Researcher: A leucine near the end of a helix, met through both its side chain and its backbone, marks the site on our target, a DUF2789 domain-containing protein from Gammaproteobacteria.

The target sequence is: MDTTKANLNTLFEQLGMASDPVSISHFIQGYHLDADTPIEAAGFWSQAQADFLKEGRCSDGEWSEIIDQLDTLLHKN

The starting nanobody, numbered sequentially along its chain, is: QLQLVESGGGLVQAGGSMRLSCAASRNIDNYIVGWHRQAPGKQRELVAKILNEYIYYADSVKGRFTISRDNTKNTVYLQMNSLKVEDTAVYYCAATDIRTKERYWGQGTQVTVSS

Structure prediction before any mutation:
Amino acid sequence: MDTTKANLNTLFEQLGMASDPVSISHFIQGYHLDADTPIEAAGFWSQAQADFLKEGRCSDGEWSEIIDQLDTLLHKN
Amino acid sequence: QLQLVESGGGLVQAGGSMRLSCAASRNIDNYIVGWHRQAPGKQRELVAKILNEYIYYADSVKGRFTISRDNTKNTVYLQMNSLKVEDTAVYYCAATDIRTKERYWGQGTQVTVSS
């Protein structure tokens, strides 16, 4: 049983994406959300990724804070 | 309340360099800190922002500007190289609380790039 520490690196691993700091920065650089678009609703996620983000954000668990960080990083306002 | 104070602005010739500083009144670990600018007659636009090692740059400044932070000084810097006349604006520091989304602004610092 692997106890995964929740941070941006491990979030990207859970989403099946390259998770080193350079890759995460490139993702943040290349994608943005309109002010009214919650992160889980962005069109660039697979359905599985969107579901994970929606469930993780709505829970009071370890992922909600990390998903909020990504949400804030992706908004360009 | 979090207070932000910008410094380092002024007059510089095109092609030159300038570094802006944004000093925070307290620890900024839980904030995304960024630089915005507003040119005369234009809307304020995001220039760059940073959270830990994760950085964003607007396309218009990518490769010319570098944002960094010094956690020991609660200070965020914007190094601006290869400056162009169109970089002329008031530059504002902003910090956004990751949890509450509350945003705090500095008073702004004028950057003027002459040809």
């Amino acid at each position: 049983m692997d106890t995964t520490k929740a941070n941006l690196n491990t979030l990207f691993e859970q989403l099946g994406m390259a998770s080193d700091p350079v890759s995460i920065s490139h993702f943040i650089q290349g994608y943005h959300l309109d002010a009214d678009t919650p992160i889980e609703a962005a069109g660039f996620w697979s359905q599985a990724q969107a579901d994970f983000l929606k469930e993780g954000r709505c829970s009071d668990g370890e992922w909600s804070e990390i998903i909020d960080q990504l949400d804030t990083l992706l908004h360009k306002n | 309340q979090l207070q932000l104070v910008e410094s380092g602005g002024g007059l510089v010739q095109a092609g030159g360099s300038m570094r802006l500083s944004c000093a925070a009144s307290r620890n900024i670990d839980n904030y995304i800190v960024g630089w915005h600018r507003q040119a005369p007659g234009k809307q304020r636009e995001l220039v760059a922002k940073i959270l830990n090692e994760y950085i964003y740059y607007a396309d218009s400044v990518k490769g010319r500007f570098t944002i960094s932070r010094d956690n020991t000084k609660n200070t965020v810097y914007l190094q601006m190289n290869s400056l162009k006349v169109e970089d002329t604006a008031v530059y504002y520091c902003a910090a956004t609380d990751i949890r509450t989304k509350e945003r705090y602004w500095g008073q702004g610092t004028q950057v003027t790039v002459s040809s």

Modeller: That leucine is the target's L73. All structures here, and all verdicts on binding, are computed rather than measured. Each step edits the parent, the best design so far.

Researcher: Does I32L/T96L retain, exceed or fall short of the parent's binding?

Modeller: It is predicted to retain it, so the parent stays. In CDR1, I32 rests against the target's T72 and L73, while leucine reaches only T72. Position 96 in CDR3 grazes T72 either way, and the binder's R103 gains packing against target N77.

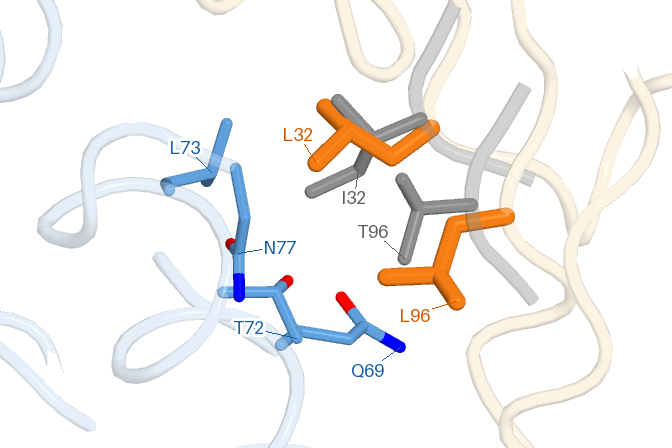
I32L/T96L is shown with old side chains in gray, new ones in orange, and target Q69, T72, L73 and N77 in blue. Throughout, dashed lines are the polar contacts of just the one model drawn; the description keeps to bonds found in a majority of the models.

Researcher: Does K49Y/Y54P improve binding?

Modeller: No, it is a predicted regression. In CDR2, K49 hydrogen-bonds to the target backbone at T72, L73 and H75, while Y54 covers the target's hydrophobic L8, I24 and I28 and hydrogen-bonds to N9. The variant cannot be placed reliably, but losing either the amine or the ring could be costly.

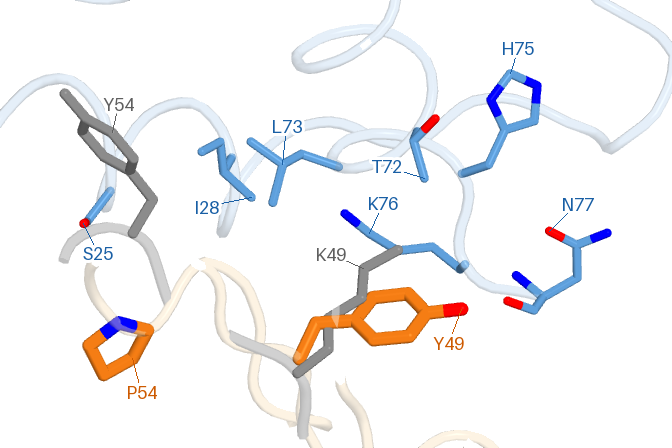
K49Y/Y54P is laid onto the parent's pose near target I28, T72, L73 and H75.

Researcher: Is I98Y/K101T harmful or helpful?

Modeller: Harmful, the prediction suggests. In CDR3, I98 lies against target D68 and Q69, and K101 forms a salt bridge with target D71, though close to the like-charged R57. Threonine cannot keep that bridge, but the variant's placement is uncertain and neither edit is isolated.

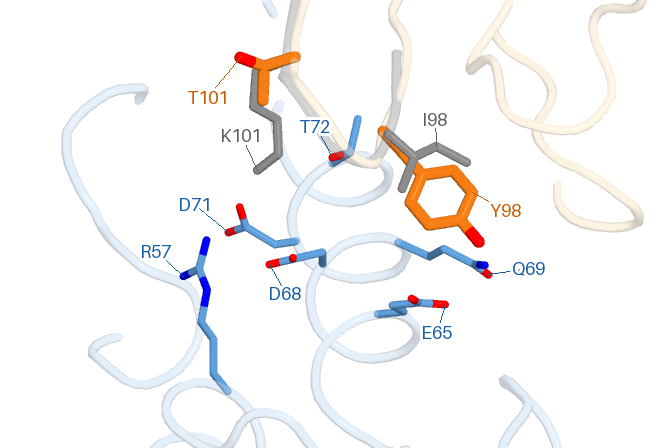
I98Y/K101T is laid onto the parent's pose near target R57, D68, Q69 and D71.

Researcher: Will the target be bound less tightly after Y54M/Y57H?

Modeller: Yes, less tightly, as modelled. No dependable structure emerges, though flexible methionine may cover the target's hydrophobic patch less well than a ring. The binder's Y57 bonds to target Q29 through its backbone, which histidine could in principle also do.

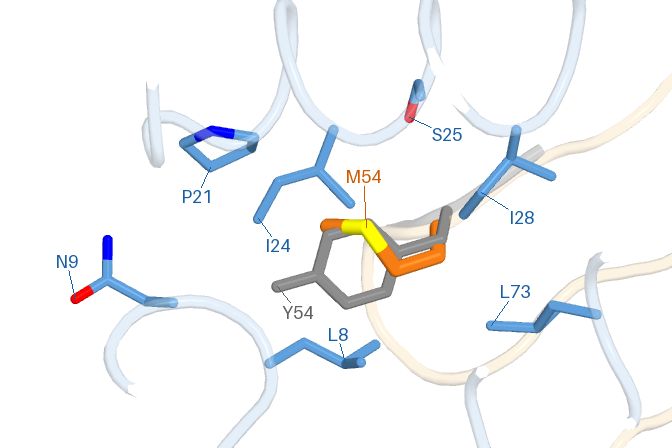
Y54M is shown with target L8, N9, I24 and I28.

Researcher: Does Y56W/K101N match, exceed or fall short of the parent?

Modeller: Its predicted binding falls short. Y56 in CDR2 sits against target Q29 and K76. Tryptophan may be too bulky there, and asparagine at 101 lacks the charge to pair with target D71, but the new contacts are unresolved.

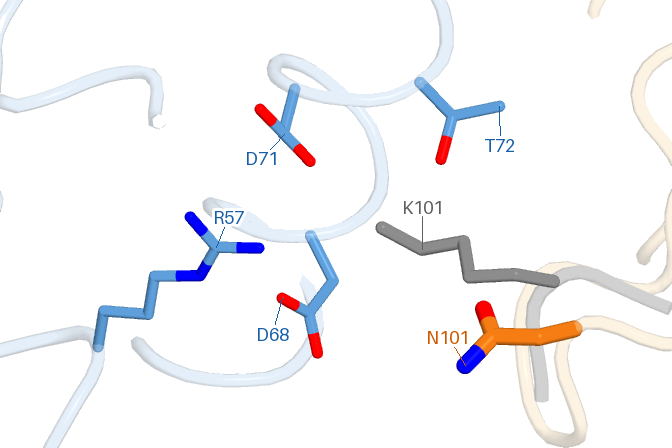
K101N is laid onto the parent's pose near target R57, D68, D71 and T72.

Researcher: Is Y54D/Y56P an improvement?

Modeller: No, a computed regression. Both rings that lie against the target are removed, and no clear binding geometry results. Aspartate would bring charge to a hydrophobic patch, and proline may distort CDR2.

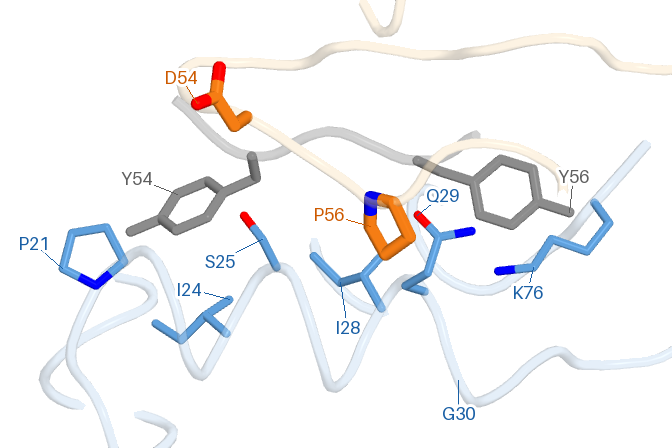
Y54D/Y56P is laid onto the parent's pose near target I24, I28, Q29 and K76.

Researcher: Does I32E/I55T harm or help?

Modeller: It is predicted to help greatly, and the variant becomes the parent. E32 keeps contact with target T72 but gives up L73. I55 only brushes target S25, I28 and Q29, and threonine brushes the latter two. The binder's N52 gains a hydrogen bond to target Q69, so the loops may settle differently, but the contacts do not fully explain so large a gain.

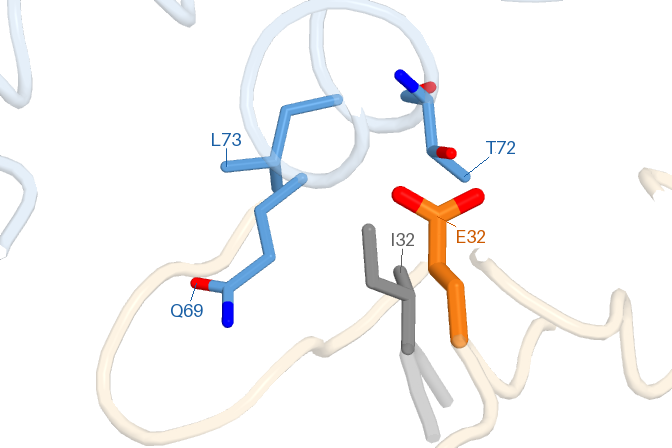
I32E is shown with target Q69, T72 and L73.

Researcher: Will the target be held less tightly after Y56F/I98Y?

Modeller: No, more tightly by prediction, and both edits join the parent. F56 keeps target Q29 and K76, losing a contact that Y56 had picked up with target H32. Where I98 meets only target Q69, tyrosine lies along E65, D68, Q69 and T72 and hydrogen-bonds to E65 and Q69. A broad ring with a hydroxyl seems suited to this polar helix, which suggests that K101T drove the earlier loss with I98Y/K101T.

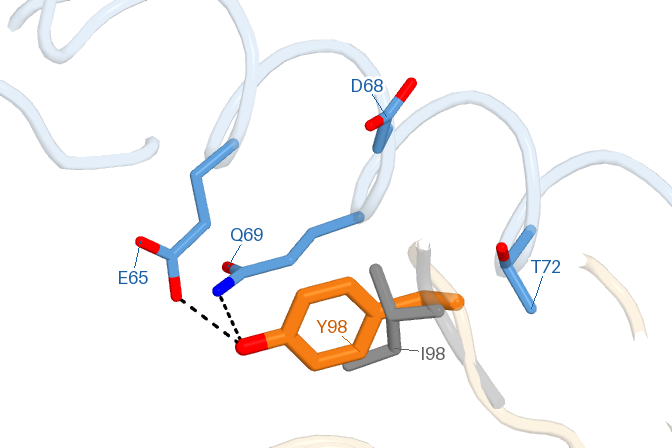
I98Y is shown with target E65, D68, Q69 and T72.

Researcher: Does E32H/L51F retain, exceed or fall short of this parent's binding?

Modeller: It falls far short in the prediction. E32 touches target T72, and L51 in CDR2 nestles against target Q69 and L73. Phenylalanine could crowd that space, and histidine removes a negative charge, but without a trustworthy structure the cause stays open.

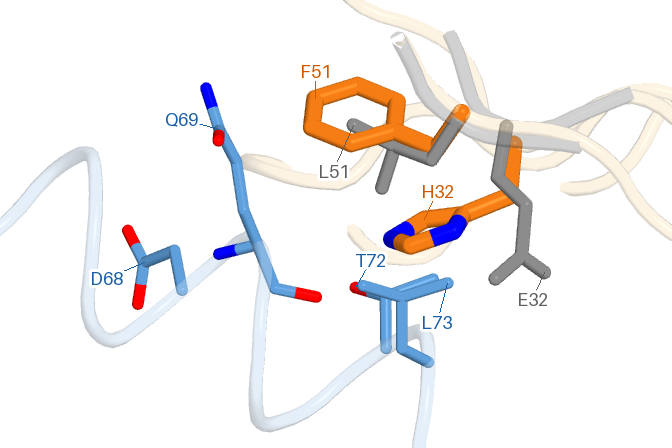
E32H/L51F is laid onto the parent's pose near target Q69, T72 and L73.

Researcher: Does F56H/T96E represent an improvement?

Modeller: No, a large predicted regression. Histidine only skims target Q29 and K76, and glutamate trades T96's packing against target T72 for glancing contact with T72 and N77. The binder's R103 gains a hydrogen bond to N77, but its K49 loses packing against L73 and its Y57 loses the backbone bond to Q29, suggesting that CDR2 loosens.

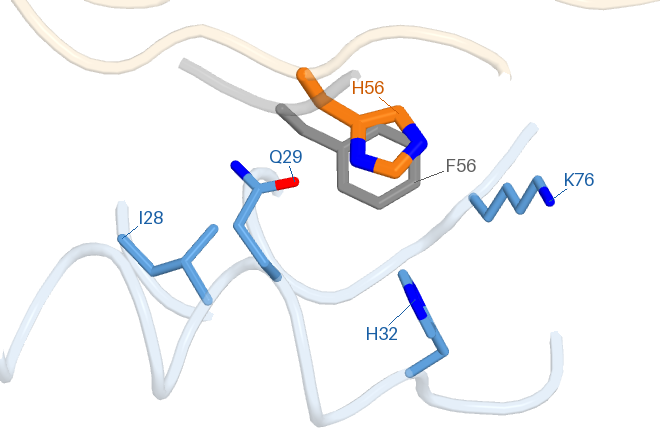
F56H is shown with target I28, Q29, H32 and K76.

Researcher: Is K49S/F56S harmful or helpful?

Modeller: Very harmful, as computed. S49 makes no lasting contact, probably being too short to reach the target backbone that lysine holds. S56 merely grazes target Q29 and leaves K76, and the binder's Y57 again loses its bond to Q29.

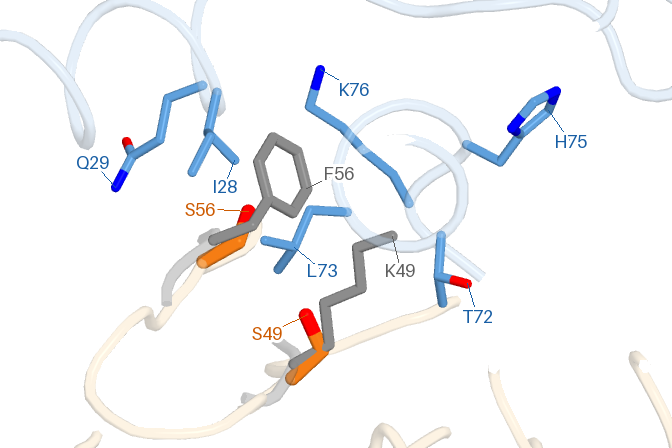
K49S/F56S is shown with target Q29, T72, L73, H75 and K76.

Researcher: Will binding be weaker after T55S/F56R?

Modeller: Yes, it is expected to be much weaker. Position 55 stays marginal, which points toward the arginine. It leaves target Q29 and K76 to lean on H32 and bond to the backbone of L73 and L74. The binder's L46 and K49 also lose K76, so the new bonds apparently cannot repay the lost packing.

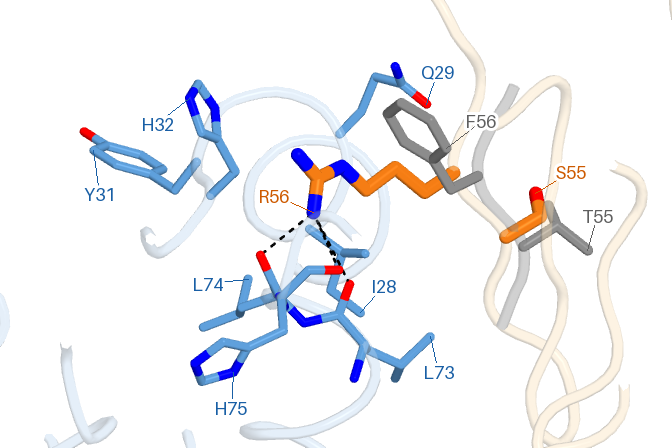
T55S/F56R is shown with target Q29, H32, L73 and L74.

Researcher: Does K49W/T55L keep, exceed or fall short of the parent's binding?

Modeller: It is predicted to fall far short. The variant has no convincing placement. T55 hardly meets the target, so the likelier cause is a bulky indole replacing the slender lysine that bonds to the target backbone.

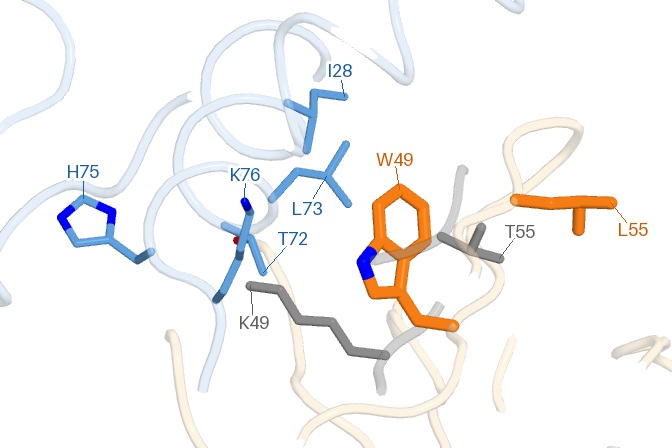
K49W/T55L is shown with target I28, T72, L73 and H75.

Researcher: Does F56I/R99K improve on the parent?

Modeller: No, it is a modelled regression. Isoleucine keeps target Q29 and K76 and adds I28 and L73. In CDR3, R99 skims target D68, whereas lysine rests against E65. The binder's K49 loses its packing against K76, but otherwise the contacts do not explain the decline.

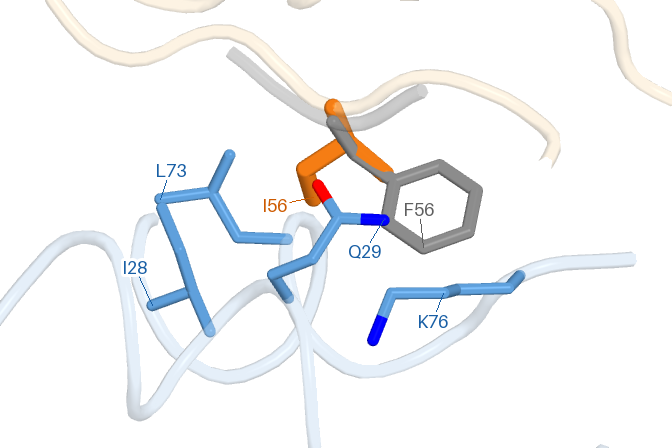
F56I is shown with target I28, Q29, L73 and K76.

Researcher: Is L51H/K101E harmful or helpful?

Modeller: Very harmful, by prediction. The parent's K101 pairs with target D71 and hydrogen-bonds to T72. Glutamate would probably repel D71, and histidine may suit target L73 less well than leucine does, though the variant's geometry is too uncertain to confirm either.

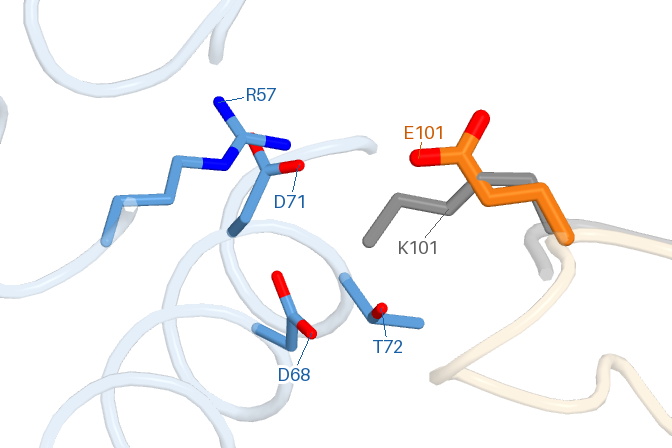
K101E is laid onto the parent's pose near target R57, D71 and T72.

Researcher: Will the target be bound less tightly after Y54F/Y98T?

Modeller: Yes, far less tightly in the model. F54 keeps the parent's contacts with target L8, I24, I28 and L73. T98 still meets target Q69 and T72, but loses tyrosine's hydrogen bonds and its reach to E65 and D68, making it the likelier cause. Elsewhere, the binder's K101 gains a bond to D68's backbone, and its K49 loses target K76.

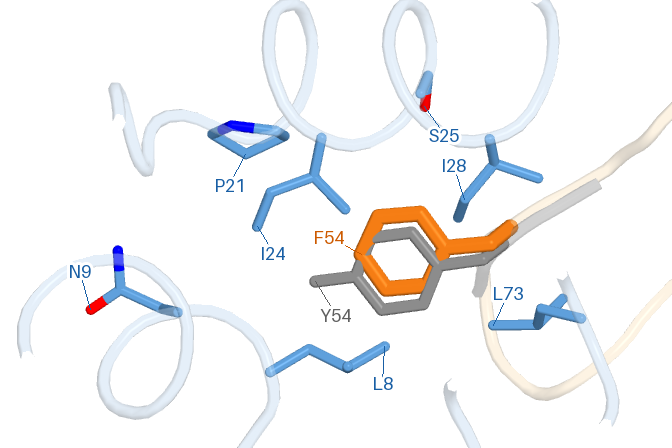
Y54F is shown with target L8, I24, I28 and L73.

Researcher: Which design ranks best overall?

Modeller: The one carrying I32E/I55T/Y56F/I98Y, which has a confidently modelled interface and is predicted to bind far better than the start.

Its sequence is: QLQLVESGGGLVQAGGSMRLSCAASRNIDNYEVGWHRQAPGKQRELVAKILNEYTFYADSVKGRFTISRDNTKNTVYLQMNSLKVEDTAVYYCAATDYRTKERYWGQGTQVTVSS

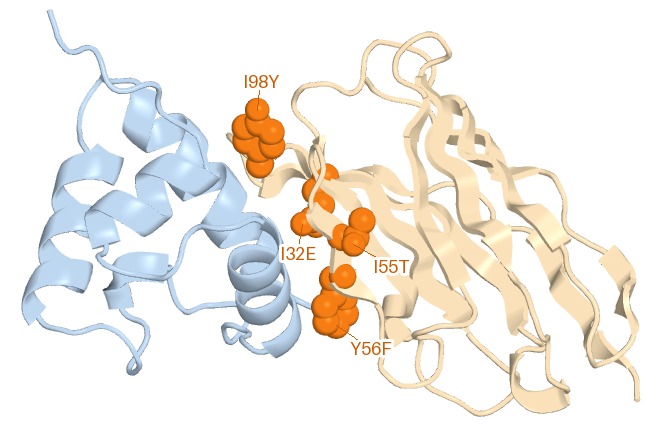
The final complex shows the target in pale blue and the binder in pale orange, with side chains that differ from the start as orange spheres.

Researcher: What does this target want from a binder?

Modeller: The predictions favor an interface carried by CDR2 and CDR3. In CDR2, they favor lysine at 49 to bond to the target backbone around L73, leucine at 51 beside it, an aromatic ring at 54 over the hydrophobic patch, and phenylalanine at 56 against target Q29 and K76. In CDR3, they favor tyrosine at 98 for target E65 and Q69, and lysine at 101 for D71. The binder's E32 and T55 are favored together, for unclear reasons.

Because the edits come in pairs, each single preference is an inference. With that caution, the predictions argue against shrinking or enlarging K49, removing the ring at 54 or 98, dropping the positive charge at 101, or making 56 small, charged or strongly polar.